Scientist: The target is the Mu-like prophage FluMu N-terminal domain-containing protein from Rodentibacter, possibly just one domain of it: MDETPKPDENEAEKSNAEQVKIESNVIEPVAYSVKLRPIHPQSSYGRAGFRFTKEAETVIDVNDITPDKVILLAEDPWLELIPVCEE

The starting design is an antibody Fv: VH: EVQLVESGPALVKPTQTLTLTCSFSGFSLDDSSLGISWIRQPPGKALEWLALIHLSDSEDYITYSSSLKTRLTISKDTSKSQVVLTMTNMDPVDTATYYCARFYLGSEEPPWGFDLWGRGTLVTVSS VL: QPVLTQPPSASGTPGQRVTISCSGSSSNIGKTDVSWYQQVPGTAPKLLIYGNSNRASGVPDRFSGSKSATSASLAISGLQSEDEADYYCAALDISDTLDVVFGGGTKLTVL

Structure prediction before any mutation:
């Protein structure tokens, strides 16, 4: 039926120049668009070293944030984070 | 000296409107992370949150207990360092100690709490 | 009908460890931090724990808090007679508009 192994075997360091990204996800975000949700009591809110508002998106280049901090923002109940991808 | 002081009538008749005032002092309103809530406690029973208003003049945030919102109005006058709660159509079951408390929600991370409480004021609704 | 569920009472003898549970849902404890309040009879509540596990100023280190999924726990080690009080958990519920929700309270007796 289903035999999906856990993903930790994908250590991500194939040392071959022609290694192919076989997993279906070849599209990577170039940035993250983050906005403070209206339910938050304040008009401004800081998280992971960035500051957000209800009125305007804060666009964070993928090179300006570490993956751990992206997870913090994505899991924050006060924030709405949307990946930005180039087509 | 940082403090919150509740004031209002000790006795209210059924159907009347209750007006309570919270007078605050000793802390800056420049901090955009502060608000005032009203919380009540019937004798021998649990705490029940009523309303929250943000204290900064640059913020217009107000929220009410979903179960009581049609009976509640909260407002502020920061020039007088006061927050006012109005509760309509009082009933004997509304007999409680009413507290005002300072609401804090961190501006850099999500911790929150009521870090300062008034001593409370008992309001009895006579049958 | 408090939104968060606590046992109505707890007890222990001096020196023991006592835990008080607090059960909520995905729209409150599952999403926002838990805070705990101590209320000595006849007095106003005071902040004990915030941010799930941080002690407020002046709170002894024998008080600790934790959270897992939609539940939280307050632990008191080295129980002392002055710990006899009512204890309330609280969280922010964000299912619709922001509501502050309290537990029903736990009366702790030190035997």
């Amino acid at each position: 039926m289903d035999e999906t192994p856990k993903p930790d075997e994908n250590e991500a360091e194939k040392s071959n120049a022609e290694q192919v990204k076989i997993e279906s996800n070849v599209i990577e975000p170039v940035a993250y668009s983050v906005k403070l949700r209206p339910i938050h009591p304040q008009s401004s809110y800081g998280r992971a070293g960035f500051r957000f508002t209800k009125e305007a998106e804060t666009v964070i280049d993928v090179n300006d944030i570490t993956p751990d901090k992206v997870i913090l923002l994505a899991e924050d109940p006060w924030l709405e984070l949307i990946p930005v991808c180039e087509e | 000296e940082v403090q919150l002081v509740e004031s209002g009538p000790a006795l209210v008749k059924p159907t009347q409107t209750l007006t309570l005032t919270c007078s605050f002092s000793g802390f800056s309103l420049d901090d955009s992370s502060l608000g005032i809530s009203w919380i009540r406690q019937p004798p021998g029973k649990a705490l029940e949150w009523l309303a929250l208003i943000h204290l900064s003049d640059s913020e217009d945030y107000i929220t009410y207990s979903s179960s009581l919102k049609t009976r509640l109005t909260i407002s502020k006058d920061t020039s007088k360092s006061q927050v006012v709660l109005t509760m309509t159509n009082m009933d004997p079951v509304d007999t409680a100690t009413y507290y005002c408390a300072r609401f804090y929600l961190g501006s850099e991370e999500p911790p929150w709490g009521f870090d300062l409480w008034g001593r409370g004021t008992l309001v009895t609704v006579s049958s | 009908q408090p939104v968060l569920t606590q046992p109505p009472s707890a007890s222990g003898t001096p020196g023991q460890r006592v835990t008080i549970s607090c059960s909520g849902s995905s729209s409150n404890i599952g999403k926002t931090d838990v805070s705990w309040y101590q209320q000595v009879p006849g007095t106003a509540p005071k902040l004990l724990i915030y941010g799930n596990s941080n002690r407020a100023s002046g709170v002894p280190d024998r008080f600790s808090g934790s959270k897992s999924a939609t539940s939280a726990s307050l632990a008191i080690s080295g129980l002392q007679s002055e710990d006899e009080a009512d204890y309330y958990c609280a969280a922010l519920d964000i299912s619709d508009t922001l509501d502050v929700v309290f537990g029903g309270g736990t009366k702790l007796t030190v035997l």

How does it sit?

Colleague: All structures and binding outcomes here are computed predictions, and none comes from an assay. Numbering runs sequentially along each chain; I label antibody residues heavy or light, and the rest are the target's.

The Fv covers a target loop from Ile39 to Ser43, along with nearby Pro77 and Trp78. Heavy His54, Tyr61 and Leu105 gather around Pro41, while light Leu92, Ile94 and Leu98 rest against Trp78. At the polar edge, heavy Glu59 hydrogen-bonds to Ser43 and heavy Glu108 forms a salt bridge with Arg51.

Scientist: What does light L98E, in CDR-L3, do?

Colleague: It is predicted to impair binding severely. The leucine touches target Ile39, Pro41 and Trp78; with glutamate, the Fv finds no reliable placement. Burying a charge against that hydrophobic patch is probably too costly. The starting design remains our template, the best so far.

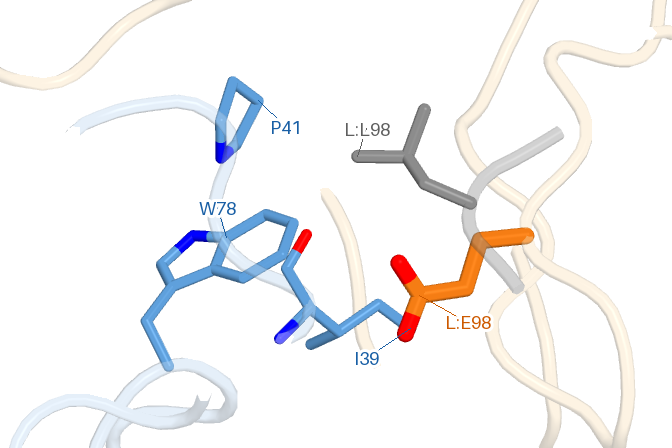
Light L98E near target Ile39, Pro41 and Trp78, overlaid on the earlier pose, with the old side chain gray, the new one orange and target residues blue. In every panel, a dashed line is a polar contact in that particular model; some don't hold up in repeat predictions, and the text doesn't count them.

Scientist: And heavy H54M, in CDR-H2?

Colleague: This mutation is predicted to improve binding, and the variant becomes the template. Both side chains lie against target Pro41, but flexible, nonpolar methionine may fit the ring better. Nearby, heavy Asp57 takes over hydrogen bonding to Ser43, as heavy Glu59 lets go of Gln42 and Ser43.

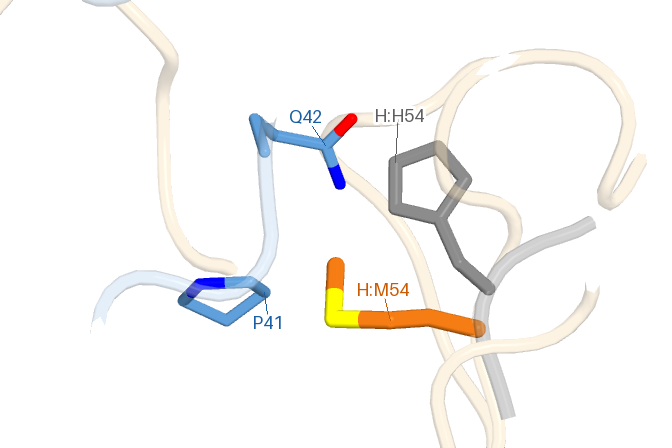
Heavy H54M beside target Pro41 and Gln42.

Scientist: How about heavy S56Y/S107G with light L98A?

Colleague: Predicted binding is greatly impaired, so the template stays. In it, heavy Ser56 hydrogen-bonds to the Pro41 backbone, heavy Ser107 pairs backbones with Gly46, and light Leu98 covers Pro41 and Trp78. The variant has no dependable pose. Crowding by tyrosine, looseness from glycine or a cavity left by alanine could each contribute.

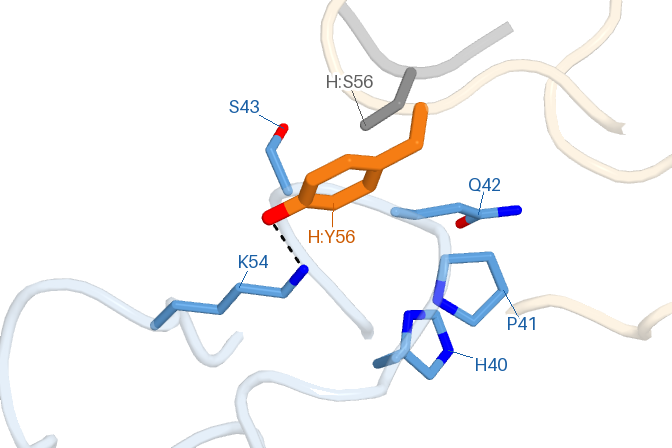
Heavy S56Y with target His40, Pro41, Gln42 and Ser43.

Scientist: What about heavy M54I/S56Y/G106L?

Colleague: That is also predicted to impair binding heavily, leaving the placement uncertain. Heavy Met54 and Ser56 both meet Pro41 in the template, and heavy Gly106 grazes His40 and Tyr45. Branched or larger side chains may not fit there. S56Y recurs, but is never isolated.

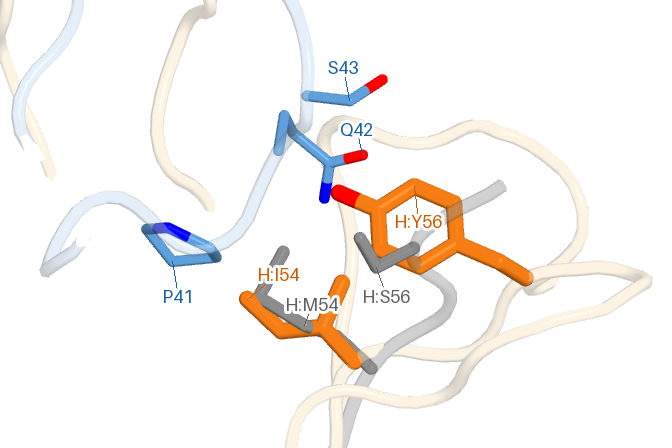
Heavy S56Y and M54I near target Pro41, Gln42 and Ser43, superimposed on the earlier pose.

Scientist: Suppose we take heavy Y61M, in CDR-H2.

Colleague: Binding is predicted to be impaired, so tyrosine stays. Methionine still touches Pro41 but loses the hydrogen bond to the Ile39 backbone. Heavy Leu105 gains a backbone bond to Gln42, while contacts with Ser43, Gly46 and Pro77 drop away. Tyrosine seems useful for combining a flat packing surface with a hydroxyl.

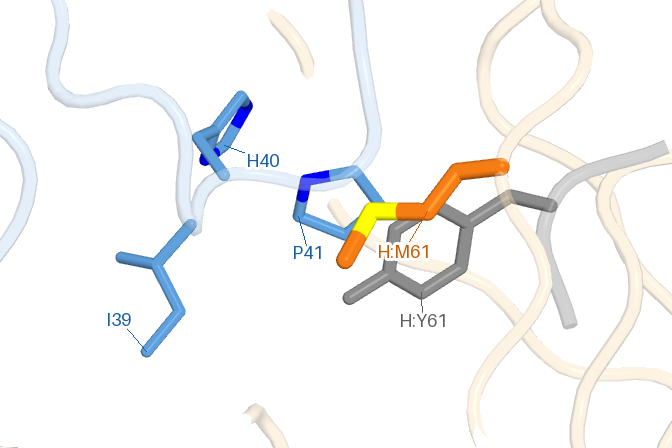
Heavy Y61M alongside target Ile39, His40 and Pro41.

Scientist: And light K31R, in CDR-L1?

Colleague: Predicted binding is essentially unchanged, and the template keeps lysine. Arginine adds a hydrogen bond to the Pro77 backbone, yet still puts a positive charge beside target Arg37. An exposed hydrogen bond may gain little over one made to water.

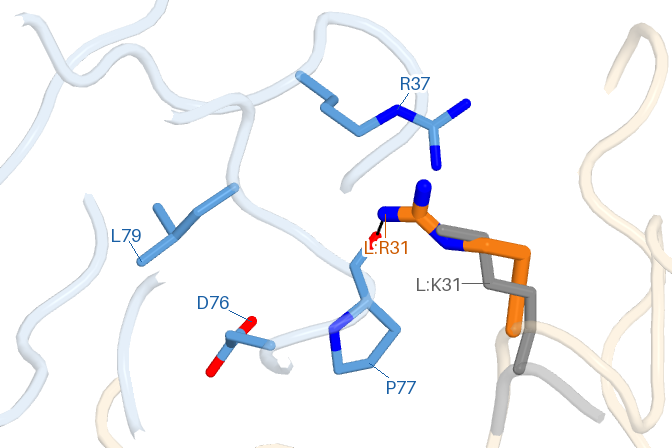
Light K31R near target Arg37, Asp76 and Pro77.

Scientist: What comes of heavy L105Y/G106L with light I94Y?

Colleague: They are predicted to impair binding sharply, and no convincing pose emerges. In the template, heavy Leu105 nestles against His40, Pro41 and Trp78, with heavy Gly106 beside it, and light Ile94 touches Ile39 and Trp78. Enlarging all three plausibly overfills the interface, though none can be singled out.

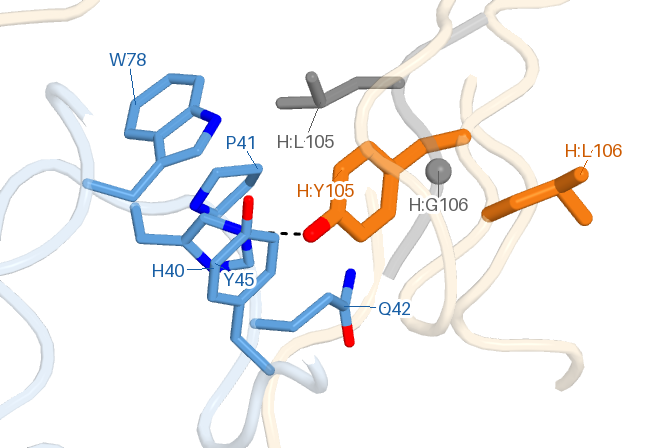
Heavy L105Y and G106L with target His40, Pro41, Tyr45 and Trp78.

Scientist: What does light D96G, in CDR-L3, change?

Colleague: Very little in predicted binding, so it is not kept. Aspartate and glycine both just brush Ile39, suggesting this side chain contributes little. Light Leu98 picks up contact with Ile39 without evident benefit.

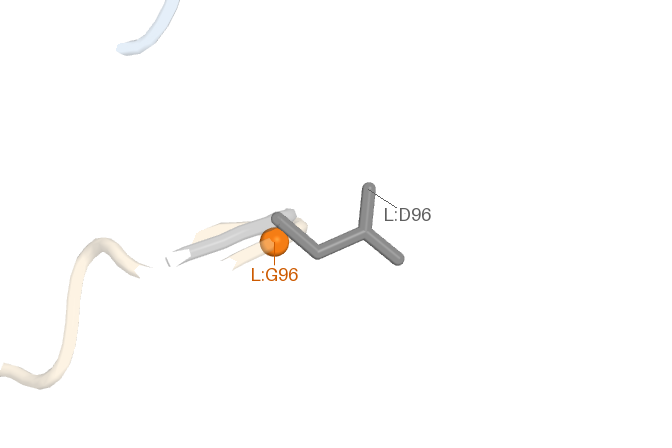
Light D96G, with no target residue near enough to draw.

Scientist: How do heavy S32F/Y61K and light T32G fare?

Colleague: The prediction is badly impaired binding. Heavy Phe32 keeps the serine's backbone bond to Gln42, and light Gly32 gives up only a faint touch on Pro77. Heavy Lys61 stays on Pro41 but loses the Ile39 bond. That echoes Y61M and makes it a suspect, though not an isolated one. New light-chain contacts with Arg37 and Pro77 do not compensate.

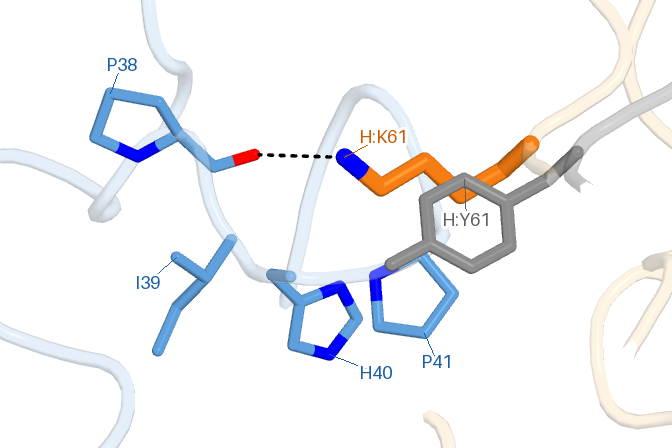
Heavy Y61K beside target Ile39, His40 and Pro41.

Scientist: And heavy S56L/Y61N/E108I?

Colleague: Here the mutations are predicted to impair binding by a wide margin. The pose moves, and three polar links disappear: heavy Leu56 makes no bond to Pro41, heavy Asn61 none to Ile39, and heavy Ile108 cannot form a salt bridge with Arg51. Extra packing on Gln42 appears a poor substitute. The H54M template stands.

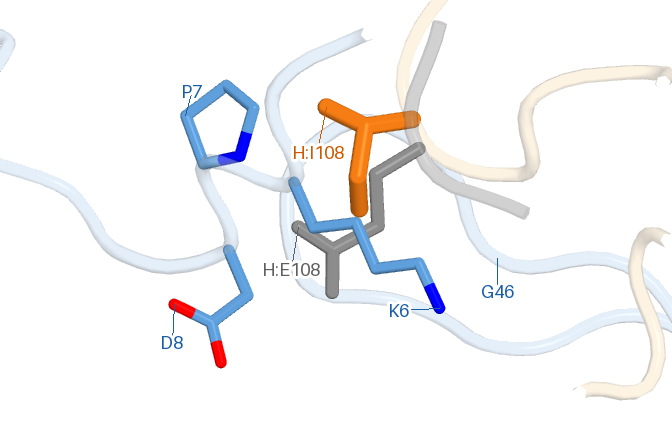
Heavy E108I with target Lys6, Pro7, Asp8 and Gly46, the old binder overlaid on the new pose.

Scientist: What happens with light L92F, in CDR-L3?

Colleague: It is predicted to impair binding and is set aside. Phenylalanine contacts Trp78 as leucine does, but light Ile94 loses its hold on that tryptophan. Despite added contacts at Asp76 and Ile39, the bigger ring may disturb the fit among neighbors.

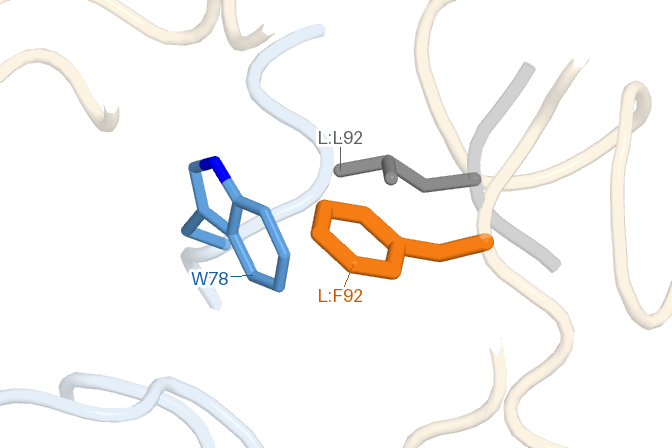
Light L92F against target Trp78.

Scientist: Consider heavy S33T/S107D with light K31R.

Colleague: Together they are predicted to improve binding, giving a new template with a shifted pose. Heavy Asp107, in CDR-H3, keeps the backbone pairing with Gly46 and adds a salt bridge to Arg51. Light Arg31 again bonds to Pro77, and heavy 33 has no lasting contact as either residue. Since K31R alone is neutral, the salt bridge is the likeliest explanation, though it is not isolated.

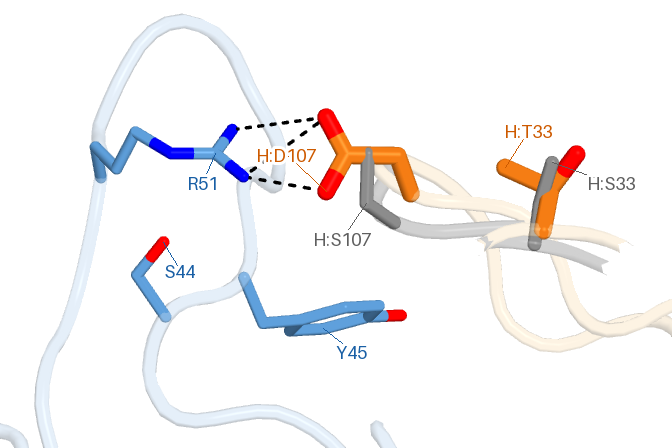
Heavy S107D and S33T, with target Ser44, Tyr45 and Arg51.

Scientist: What about heavy D107E with light I94D?

Colleague: Predicted binding holds about level, so the template stays. The longer heavy Glu107 loses both the Gly46 pairing and the Arg51 bridge. Light Asp94 trades packing on Ile39 and Trp78 for a salt bridge with Arg37. As the pose shifts, heavy Ser56 bonds to Gln42 and heavy Pro110 to Trp78, so gains and losses may cancel.

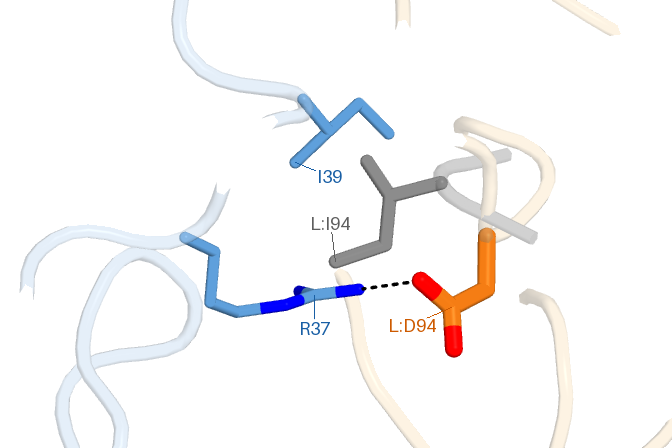
Light I94D near target Arg37 and Ile39, with the old binder placed on the new pose.

Scientist: And heavy M54L/D57Q with light R31Y?

Colleague: This combination is predicted to impair binding. Light Tyr31 removes the repulsion with Arg37 and contacts both it and Pro77, while heavy Leu54 reaches Pro41 and Gln42. But heavy Gln57 drops the Ser43 bond, which heavy Glu59 reclaims. In the altered pose, heavy Leu55 and Ser56 lose their bonds to Gln42 and Pro41, and light Ile94 leaves Trp78. Those losses may outweigh the gains.

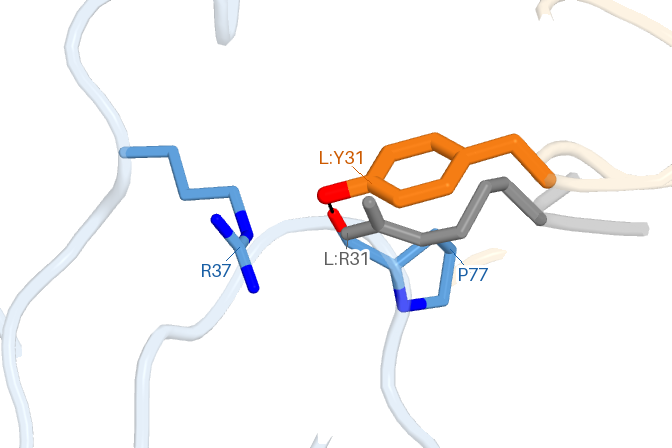
Light R31Y beside target Arg37 and Pro77.

Scientist: How does light L92Y do?

Colleague: A large impairment of binding is predicted. Tyrosine still meets Trp78, but the Fv shifts, pulling light Ile94 off Trp78 and light Leu98 off Pro41, even as heavy Pro110 gains contacts. As with phenylalanine, an aromatic ring seems too bulky here, so leucine stays.

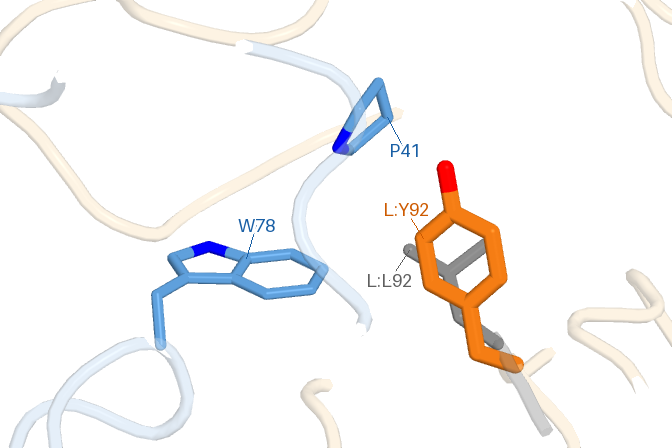
Light L92Y with target Pro41 and Trp78, the old binder superimposed on the new pose.

Scientist: What of heavy D60E/P111E?

Colleague: The pair is predicted to improve binding and joins the template. Neither position, in CDR-H2 and CDR-H3 respectively, touches the target consistently before or after. Heavy Ser32 gains packing on Gln42 and heavy Tyr61 recovers its Ile39 bond. The effect may work through loop shape, but the contacts do not reveal how.

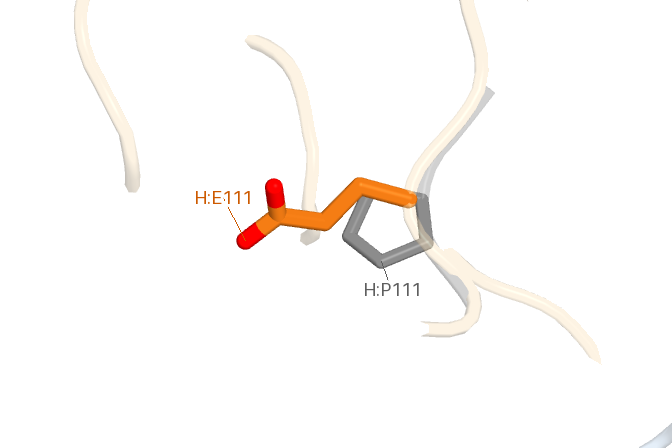
Heavy P111E, with no target residue within drawing range.

Scientist: And heavy L105S/D107N/P110Q, all in CDR-H3?

Colleague: These are predicted to impair binding drastically. Heavy Ser105 exchanges packing on His40, Pro41 and Trp78 for hydrogen bonds to Gln42. Heavy Asn107 keeps the Gly46 pairing, but only a backbone bond to Arg51 replaces the salt bridge. Heavy Gln110 bonds to Asp76 instead of resting on Arg47 and Pro77. The new hydrogen bonds probably cannot repay the lost burial and charge pairing, so the template stays.

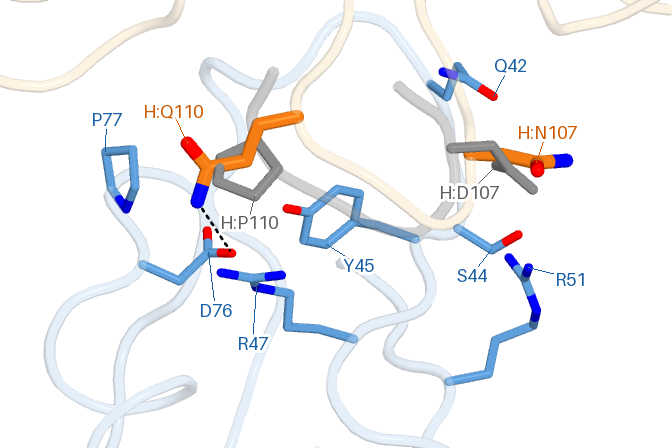
Heavy D107N and P110Q among target Tyr45, Arg47, Arg51, Asp76 and Pro77.

Scientist: What does light R31E do?

Colleague: It leaves predicted binding much the same and is not adopted. Glutamate turns the repulsion with Arg37 into a salt bridge and still touches Pro77, but loses the bond to its backbone. The exchange may be even, or this edge may matter little.

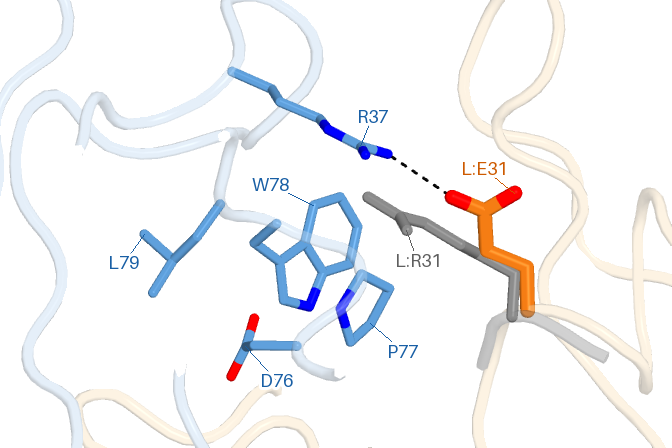
Light R31E near target Arg37, Pro77 and Trp78.

Scientist: Which design comes out best?

Colleague: The one carrying heavy S33T/H54M/D60E/S107D/P111E and light K31R. It is predicted to improve binding greatly over the start, with a confidently modelled interface. Its sequence is: VH: EVQLVESGPALVKPTQTLTLTCSFSGFSLDDSTLGISWIRQPPGKALEWLALIMLSDSEEYITYSSSLKTRLTISKDTSKSQVVLTMTNMDPVDTATYYCARFYLGDEEPEWGFDLWGRGTLVTVSS VL: QPVLTQPPSASGTPGQRVTISCSGSSSNIGRTDVSWYQQVPGTAPKLLIYGNSNRASGVPDRFSGSKSATSASLAISGLQSEDEADYYCAALDISDTLDVVFGGGTKLTVL

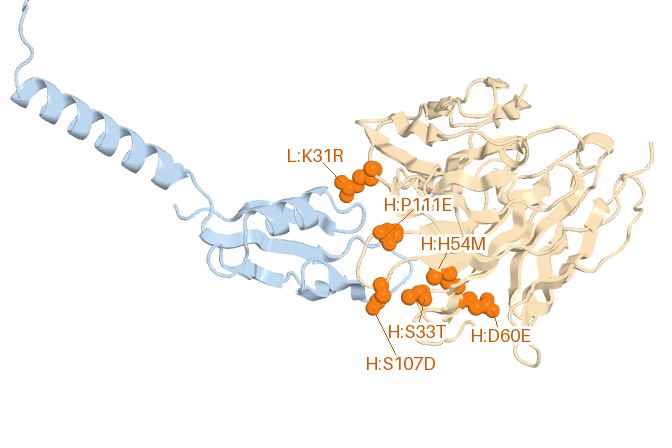
The final complex, with the target pale blue, the binder pale orange and side chains that differ from the start as orange spheres.

Scientist: So what does this target want from a binder?

Colleague: The predictions favor a snug hydrophobic cover over target Ile39, Pro41 and Trp78. That means methionine at heavy 54 and medium-sized aliphatic side chains at heavy 105 and light 92, 94 and 98, although light 94 accepts aspartate alongside heavy D107E. Heavy 61 favors tyrosine, which both packs and hydrogen-bonds.

Around that core, the best design uses small polar residues at heavy 56 and 57 for Pro41 and Ser43, and acidic heavy Asp107 and Glu108 for Arg51. Support for these comes from combined mutations, so it is less certain. Light 31 tolerates either charge, and light 96 can lose its side chain.

The predictions argue against a charge at light 98, aromatic rings at light 92 and replacing heavy Tyr61. They also disfavor adding bulk at several central positions at once, or giving up CDR-H3 packing and charge pairing for hydrogen bonds.